Client: My antibody Fv covers a mostly helical surface of a DUF5055 domain-containing protein, where hydrophobic side chains lie among polar and charged ones.

The target is: MAAKVINFHSPDGKNTYELTFTRESAEATERNGFQIYEFSNGINPVKNTKALFYGAFIARNKGIKRNAVDDMLDHIEDKEGLIAALMEMYANSIKALIATDEEDKTAKNATWEIV

The starting design is: VH: QVQLPESGPRLVKPSETLSLTCSVSGESIKNRLYYWTWIRQHPGKGLEWIGNIYYSGTTLYSPSLKTRLTISIDTSKNQFYLRLNSATAADTAVYYCARVDFTVYRGVVLFGLIDVWGQGTTVTVSS VL: DIVMTQSPLSLPVTPGEPASISCRSSQSLVRSYGFNYLDWYLQKPGQSPQLLIYLVSIRFSGVPDRFSGSGSGTYFTLKISRVEAEDVGVYYCMQSVQVQYTFGQGTKVEIK

In silico complex, binder last:
Amino acid sequence: MAAKVINFHSPDGKNTYELTFTRESAEATERNGFQIYEFSNGINPVKNTKALFYGAFIARNKGIKRNAVDDMLDHIEDKEGLIAALMEMYANSIKALIATDEEDKTAKNATWEIV
Amino acid sequence: QVQLPESGPRLVKPSETLSLTCSVSGESIKNRLYYWTWIRQHPGKGLEWIGNIYYSGTTLYSPSLKTRLTISIDTSKNQFYLRLNSATAADTAVYYCARVDFTVYRGVVLFGLIDVWGQGTTVTVSS
Amino acid sequence: DIVMTQSPLSLPVTPGEPASISCRSSQSLVRSYGFNYLDWYLQKPGQSPQLLIYLVSIRFSGVPDRFSGSGSGTYFTLKISRVEAEDVGVYYCMQSVQVQYTFGQGTKVEIK
């Protein structure tokens, strides 16, 4: 299945952010402190959750500040559901970087890519 | 095809260090969606997980072995290693290295599958 | 630690007959989204273990459909609908819900 975009509505109701990962933003997410192995194994969960969440903004929300994003994290309905969805998007973007082999039969479907 | 041969001394004296090498072939150990594990099988007994390592060097150890255990990785040689200090007869086992594939399935949270195993190497700890 | 207890420990079988192996855990294996983190491995004679089933009931690639898994919480079952000669070996359940990851003691399946 192709990568998806999540519409995230700010806690104050004033903004809608499109959350996604591209190859470039996935690499930046790692540079900003996200380690997929640590997160998957419950190591440094606060650091990794914040890094993953921030990383989801940077592809389509150029210039957004880390501290502004971090502040929104405390005000999320169903935070666990959102973080799980972002984790899947991130893993899929990394898979595209490392290997191009199809992992399911829907890989021929149209994909969304952020430039 | 991916292969994970284990190597190292087959006989270790009590109180000495047990050291093993897993040589990964057929793929890069630097894959971000894999991590690497050591598992052992005691004579006539079941399997025991020892610990994991990620290409970055981050480890996770079995609490029962943690004080004696070091797992390390050399990405330039495509190898990872097991060191277990102060060996005793209880450490006699077949030692396996293995790959953990932690890809995401649709609608499922990320989890790891031990999908490729080495052939195993027997290490005996005795005088 | 989560203790994994298999039954039976020895299971002599006649080819063509069904076989069933149970696995009990000392704690619930339920994690995110209600999934139970229980896997099954087979170690054929003289071979390394191989993955059969993960997340209770999902067959790994290449595993015949005569193998099926079921269960939830603390009790799980592996079934072989019609045992074949190639199915002999030691079957292990394993939990991956928390560290330290633990295996059952194994069930040896052999031809009568």
């Amino acid at each position: 299945m192709a990568a998806k975009v999540i519409n995230f509505h700010s806690p104050d109701g004033k903004n809608t952010y499109e959350l996604t990962f591209t190859r470039e933003s996935a690499e930046a997410t790692e540079r900003n402190g996200f380690q997929i192995y640590e997160f998957s194994n419950g190591i440094n969960p606060v650091k990794n959750t914040k890094a993953l969440f921030y990383g989801a903004f940077i592809a389509r929300n150029k210039g957004i500040k880390r501290n502004a994003v971090d502040d929104m994290l405390d005000h999320i309905e169903d935070k666990e559901g959102l973080i799980a969805a972002l984790m899947e998007m991130y893993a899929n973007s990394i898979k595209a970087l490392i290997a191009t082999d199809e992992e399911d039969k829907t890989a021929k479907n149209a994909t969304w890519e952020i430039v | 095809q991916v292969q994970l041969p284990e190597s190292g001394p087959r006989l270790v004296k009590p109180s000495e260090t047990l050291s093993l090498t897993c040589s990964v072939s057929g793929e890069s150990i630097k894959n971000r969606l894999y991590y690497w594990t050591w598992i052992r099988q005691h004579p006539g007994k079941g399997l025991e997980w020892i610990g994991n390592i990620y290409y970055s060097g981050t480890t996770l150890y079995s609490p029962s072995l943690k004080t004696r255990l070091t797992i390390s990785i050399d990405t330039s040689k495509n190898q990872f290693y097991l060191r277990l200090n102060s060996a005793t007869a209880a450490d006699t086992a077949v030692y396996y290295c293995a790959r953990v594939d932690f890809t995401v399935y649709r609608g499922v949270v990320l989890f790891g599958l031990i999908d490729v195993w080495g052939q195993g190497t027997t290490v005996t700890v005795s005088s | 630690d989560i203790v994994m207890t298999q039954s039976p420990l020895s299971l002599p079988v006649t080819p063509g007959e069904p076989a069933s192996i149970s696995c009990r855990s000392s704690q619930s294996l339920v994690r995110s989204y209600g999934f139970n983190y229980l896997d099954w491995y087979l170690q054929k004679p003289g071979q390394s273990p191989q993955l059969l089933i993960y997340l209770v009931s999902i067959r790994f690639s290449g595993v015949p459909d005569r193998f099926s898994g079921s269960g939830s919480g603390t009790y799980f079952t592996l079934k072989i609908s019609r045992v074949e000669a190639e199915d002999v070996g030691v079957y292990y359940c394993m939990q991956s819900v928390q560290v330290q990851y633990t295996f059952g003691q194994g069930t040896k399946v052999e031809i009568k």

Consultant: Every structure and binding change here comes from computation, not measurement. Numbering runs sequentially along each chain. Binder residues carry VH or VL, and the rest are the target's.

Client: The first round makes VH L to H at position 60 and R to A at position 106. The leucine rests on N41, and the arginine grazes E88. Does this damage the interface?

Consultant: Yes, predicted binding suffers. No reliable pose emerges, so contacts cannot say which substitution is responsible.

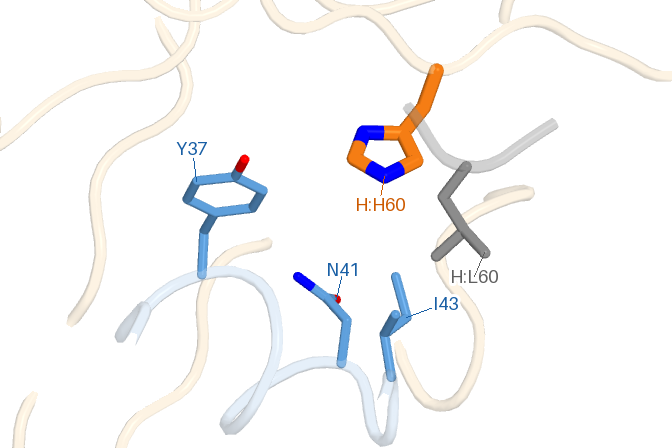
VH L to H at position 60 near Y37 and N41, with the old side chain gray, the new orange and target residues blue. In every panel, a dashed line is a polar contact in that particular model; the text follows the consensus of the predictions, so the two can differ.

Client: Would you keep or drop VH T to N at position 58 with G to E at position 107? The threonine lies against Y37, and the glycine brushes E88.

Consultant: Drop it; modelled binding weakens. The pose is uncertain, but a glutamate beside E88 may be repelled.

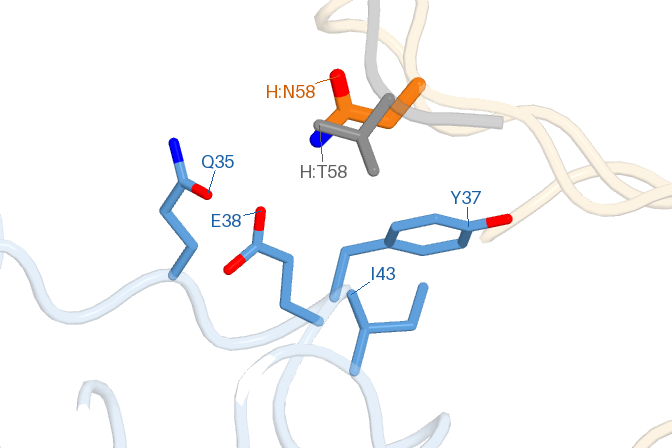
VH T to N at position 58, near Y37 and E38.

Client: What do VH R to A at position 106 and VL Y to R at position 33 do to affinity? The old residues graze E88 and cover A84, respectively.

Consultant: They leave predicted affinity about level, so the start remains the working design. VH A106 has no stable contact, and VL R33 only skims E80 and G81. Packing gains and losses elsewhere may cancel.

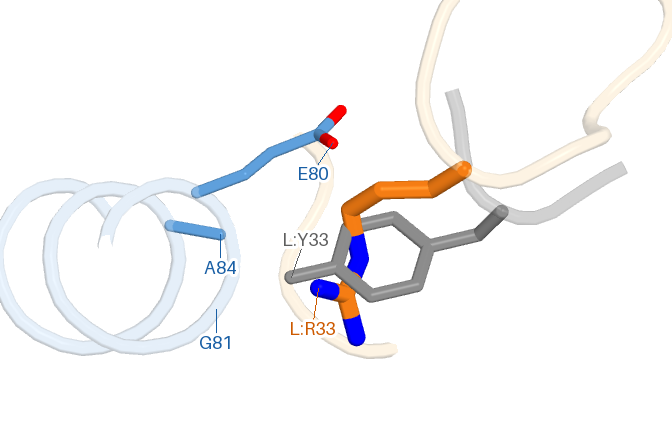
VL Y to R at position 33, near E80, G81 and A84.

Client: Suppose the working design acquires VH Y to T at position 105 and VL S to F at position 32, where neither original holds a contact. Which way would binding move?

Consultant: Probably nowhere, by prediction, so neither is adopted. VH T105 just reaches E88 and VL F32 finds no lasting partner, apparently adding little.

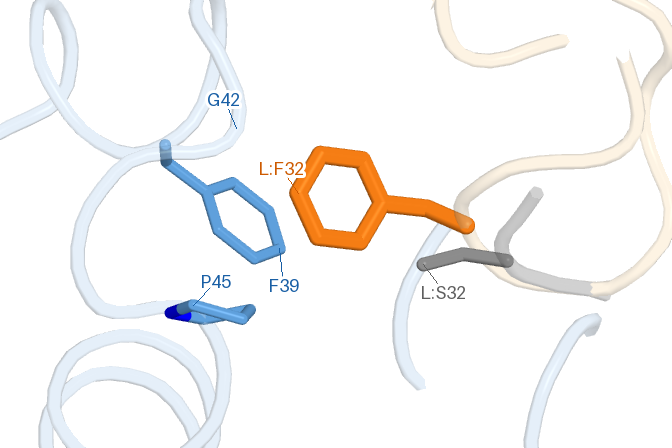
VL S to F at position 32 near F39 and P45, with the old binder overlaid on the new pose.

Client: In which direction do VH Y to W at position 35 and F to R at position 102 push binding? Both originals touch Y37, and the phenylalanine also meets I36 and S40.

Consultant: Sharply downward in the model, with no dependable pose. Burying a charge beside I36 could be costly, as could crowding Y37 with tryptophan.

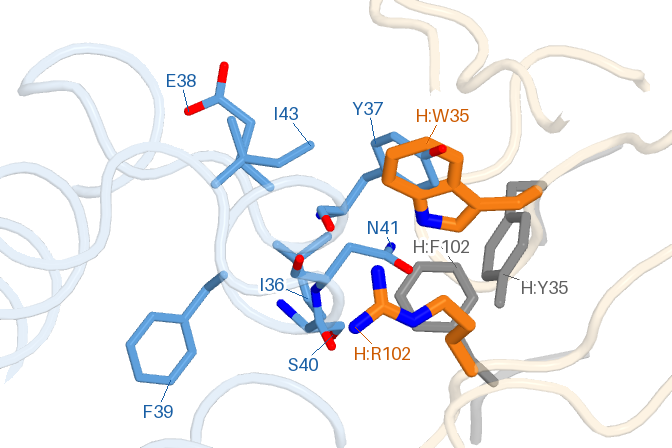
VH Y to W at position 35 and F to R at position 102, overlaid on the earlier pose near I36 and Y37.

Client: Would switching to VH I to R at position 53 and V to I at position 109 improve our hit? The originals lightly touch Y37 and A84, respectively.

Consultant: No, it is a predicted setback. Without a trustworthy pose, the cause stays open.

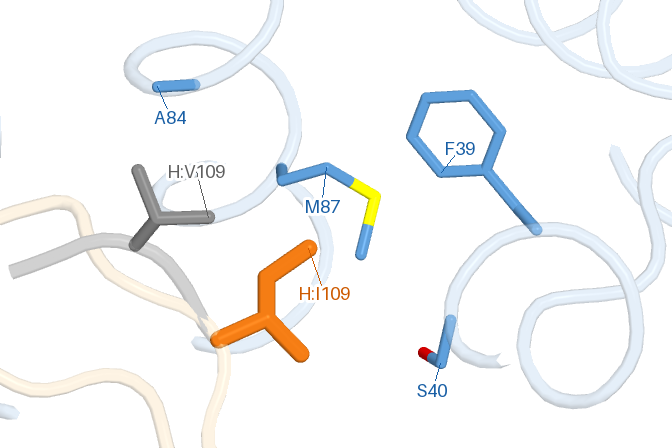
VH V to I at position 109, near A84 and M87.

Client: Does VH F to I at position 102, with VL S to F at position 32, damage the interface? The old phenylalanine contacts I36, Y37 and S40; the serine has no steady partner.

Consultant: No, predicted binding benefits, and this becomes the working design. VH I102 keeps I36 and S40, while VL F32 meets P45. Y37 gains a hydrogen bond from VH N52 and packing from VH L60. Perhaps the smaller isoleucine lets Y37 settle against CDR-H2, though neither substitution is tested alone.

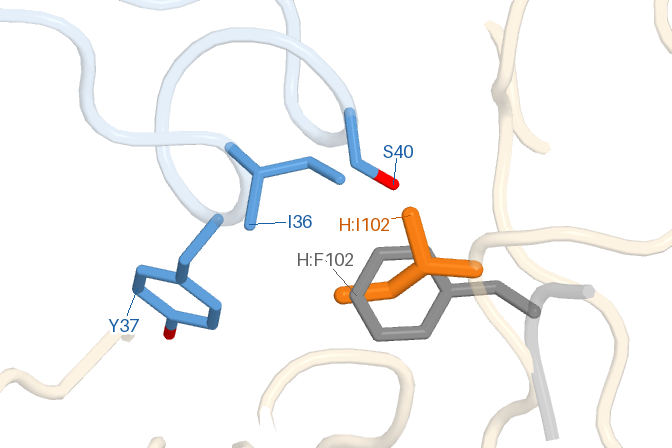
VH F to I at position 102, near I36, Y37 and S40.

Client: Would you keep or drop VH Y to L at position 34 with Y to T at position 105? Neither tyrosine consistently touches the target.

Consultant: Keep both; computed binding improves. VH L34 makes no stable contact and VH T105 grazes E88, but backbone hydrogen bonds now join VH N52 to Y37 and VH R106 to E88. That arginine also reaches M1. The benefit may come indirectly, through loop shape.

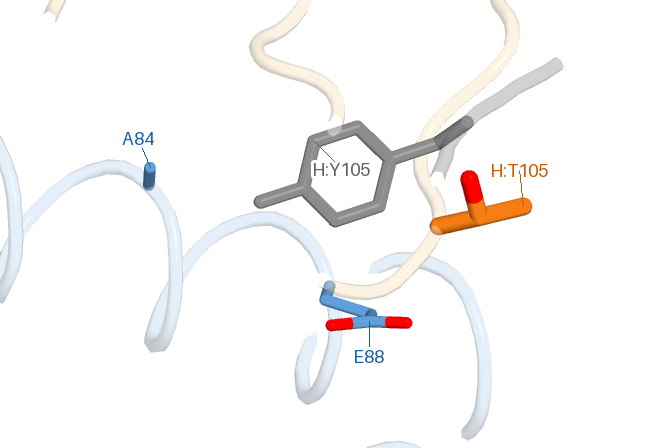
VH Y to T at position 105, near A84 and E88.

Client: Next come VH L to S at position 110, VH G to V at position 112 and VL Y to R at position 33. The leucine contacts I36 and M87, the glycine brushes S40, and the tyrosine meets E80 and A84. What happens to affinity?

Consultant: Predicted affinity rises, and all three carry forward. VH S110 loses steady contact and VH V112 still brushes S40, while VH V109 picks up M87 and VH F111 picks up F39. VL R33 retains a backbone hydrogen bond to E80 and lies against E80 and G81. CDR-H3 repacking and positive charge near E80 may both help, although that arginine belongs to a neutral pair earlier.

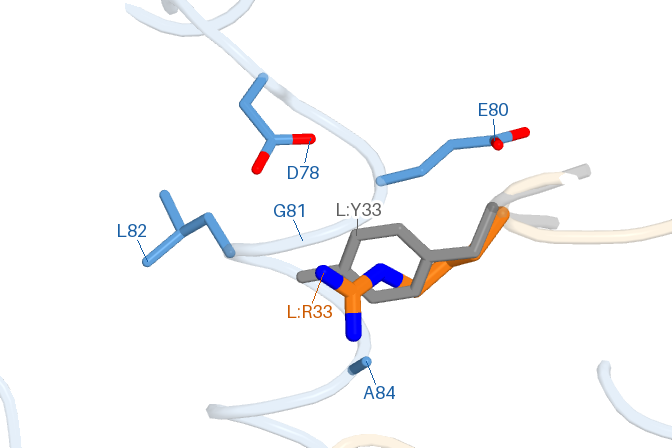
VL Y to R at position 33, near D78, E80 and G81.

Client: If the working design takes VH V to P at position 104 and VL F to L at position 32, where would binding go? The valine touches M87 and E88; the phenylalanine now covers E80, I83 and A84.

Consultant: Downward, the prediction says. VH P104 adds A91, but VL L32 keeps only E80, and VH N52 and VH R106 lose hydrogen bonds. Reduced hydrophobic cover or a constrained loop may outweigh the contacts gained.

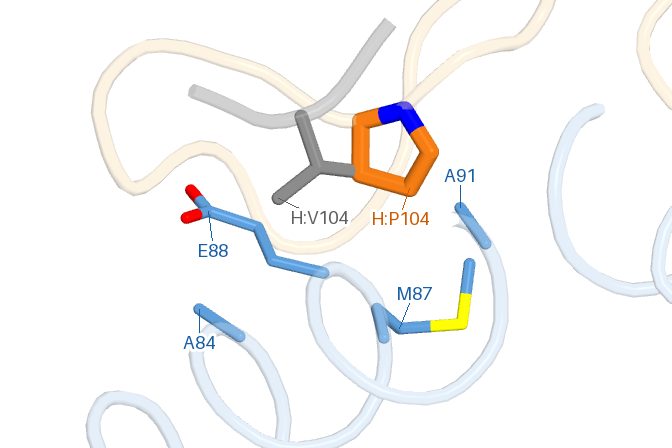
VH V to P at position 104, near M87, E88 and A91.

Client: Which way do VH Y to F at position 35 and I to A at position 102 push binding? The tyrosine sits against Y37 and N41, the isoleucine against I36 and S40.

Consultant: Downward, as modelled. VH F35 keeps only Y37, VH A102 hardly reaches its partners, and VH N52 loses hydrogen bonds to Y37 and N41. Trimming both side chains probably loosens this patch.

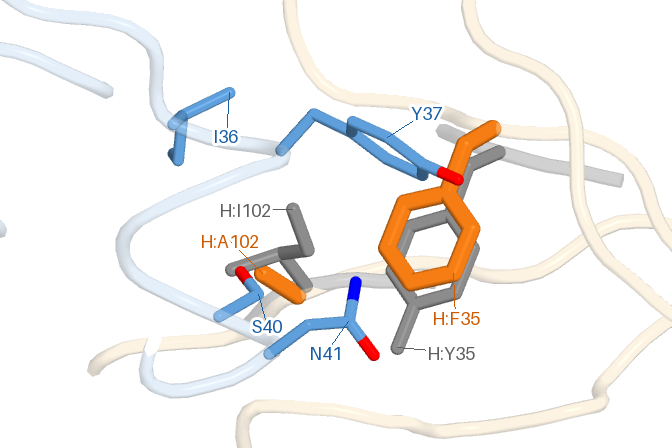
VH Y to F at position 35 and I to A at position 102, near I36, Y37, S40 and N41.

Client: Would VH L to A at position 33, Y to N at position 55 and L to Y at position 60 improve our hit? In order, the originals cover A91, I94 and K95; hydrogen-bond to E30; and contact Y37, N41 and I43.

Consultant: No, a large setback is predicted. VH A33 merely skims I94 and K95, VH N55 loses E30, and VH Y60 gives up N41 and a backbone hydrogen bond to Y37. Weakening several anchors together may explain the size.

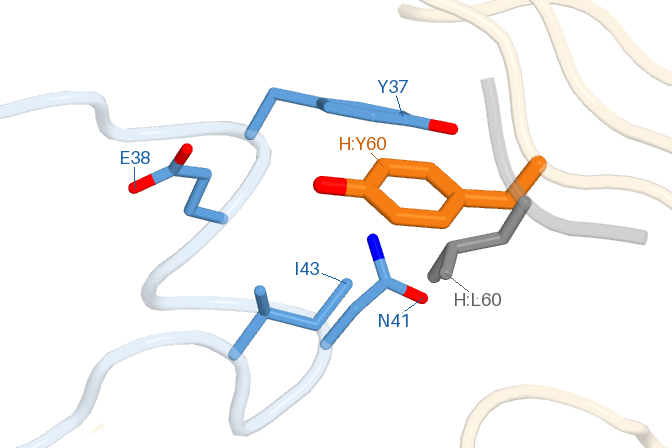
VH L to Y at position 60, near Y37, N41 and I43.

Client: Do VH Y to R at position 35, VH V to I at position 104 and VL Y to F at position 101 harm the interface? The first original touches Y37 and N41, the second M87 and E88, and the third hydrogen-bonds to N41.

Consultant: Yes, expected binding suffers badly. No pose is reliable, but phenylalanine lacks the hydroxyl for N41, and arginine may fit poorly beside Y37.

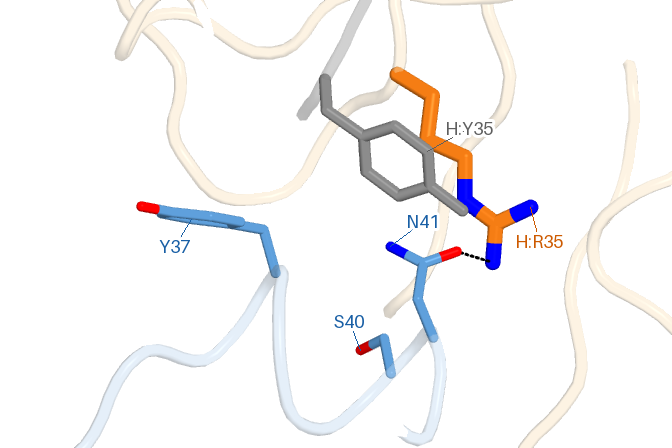
VH Y to R at position 35, near Y37, S40 and N41.

Client: Keep or drop VH Y to F at position 35, N to G at position 52 and Y to F at position 55? The first two originals engage Y37 and N41, and the third hydrogen-bonds to E30.

Consultant: Drop it; predicted binding declines. VH F35 holds only Y37, while VH G52 and VH F55 have no lasting contacts. New packing elsewhere apparently cannot replace the missing polar groups.

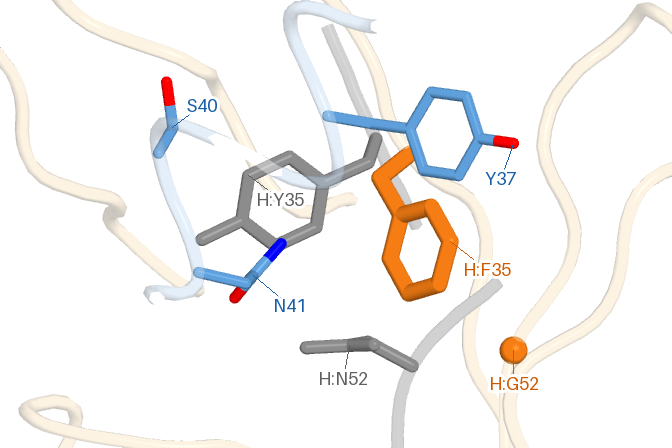
VH Y to F at position 35 and N to G at position 52, near Y37 and N41.

Client: What do VH L to R at position 60 and V to G at position 104 do to affinity? The leucine covers Y37, N41 and I43, the valine M87 and E88.

Consultant: They greatly reduce computed affinity. VH R60 hydrogen-bonds with Y37 and N41 but packs against I43 alone. VH G104 disengages, and its neighbors lose contacts with M87 and E88. Lost hydrophobic packing is a plausible cause.

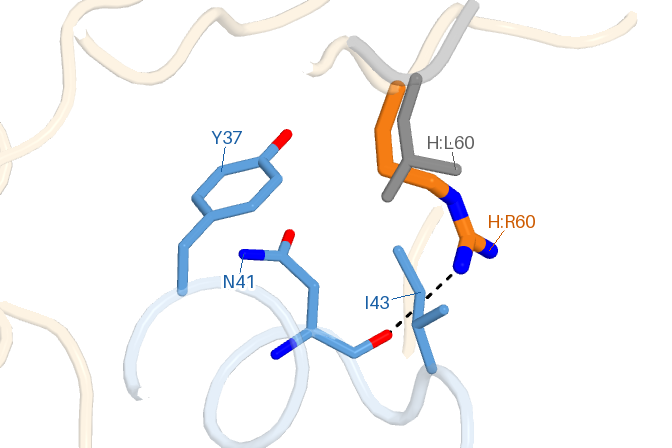
VH L to R at position 60, near Y37, N41 and I43.

Client: Which design is best overall?

Consultant: The one from round nine, predicted to bind far better than the start, with a confidently modelled interface. It carries VH L34, I102, T105, S110 and V112, plus VL F32 and R33.

Its sequence is: VH: QVQLPESGPRLVKPSETLSLTCSVSGESIKNRLLYWTWIRQHPGKGLEWIGNIYYSGTTLYSPSLKTRLTISIDTSKNQFYLRLNSATAADTAVYYCARVDITVTRGVVSFVLIDVWGQGTTVTVSS VL: DIVMTQSPLSLPVTPGEPASISCRSSQSLVRFRGFNYLDWYLQKPGQSPQLLIYLVSIRFSGVPDRFSGSGSGTYFTLKISRVEAEDVGVYYCMQSVQVQYTFGQGTKVEIK

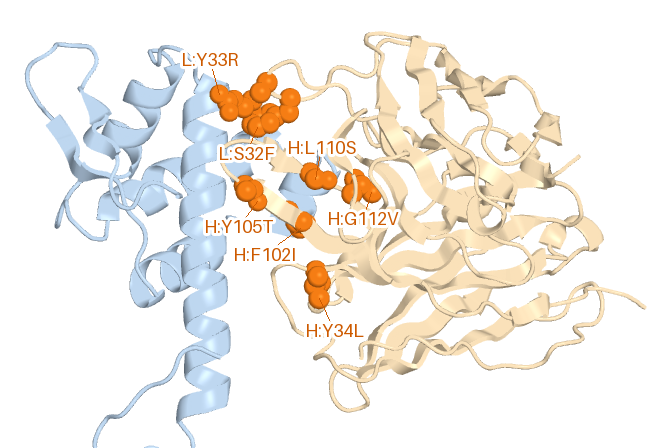
The final complex, with the target pale blue, the binder pale orange and changed side chains as orange spheres.

Client: What does this target want from a binder?

Consultant: The predictions favor surrounding Y37 and N41 with packing from VH Y35, Y54, T58 and L60, and hydrogen bonds from VH N52 and VL Y101. They favor medium aliphatic side chains on the hydrophobic patches: VH I102 at I36, VH V104 and V109 at M87, and VH L33 at I94. Polar partners suit the acidic residues, with VH R32 and Y55 at E30, the CDR-H3 backbone at E88, and VL R33 at E80, beside the aromatic VL F32 on I83 and A84.

They disfavor putting arginine at VH positions 35, 60 or 102, shrinking the aliphatic anchors to alanine or glycine, and removing hydrogen-bonding groups around N41 and E30. Because the substitutions come in combinations, each individual preference remains an inference.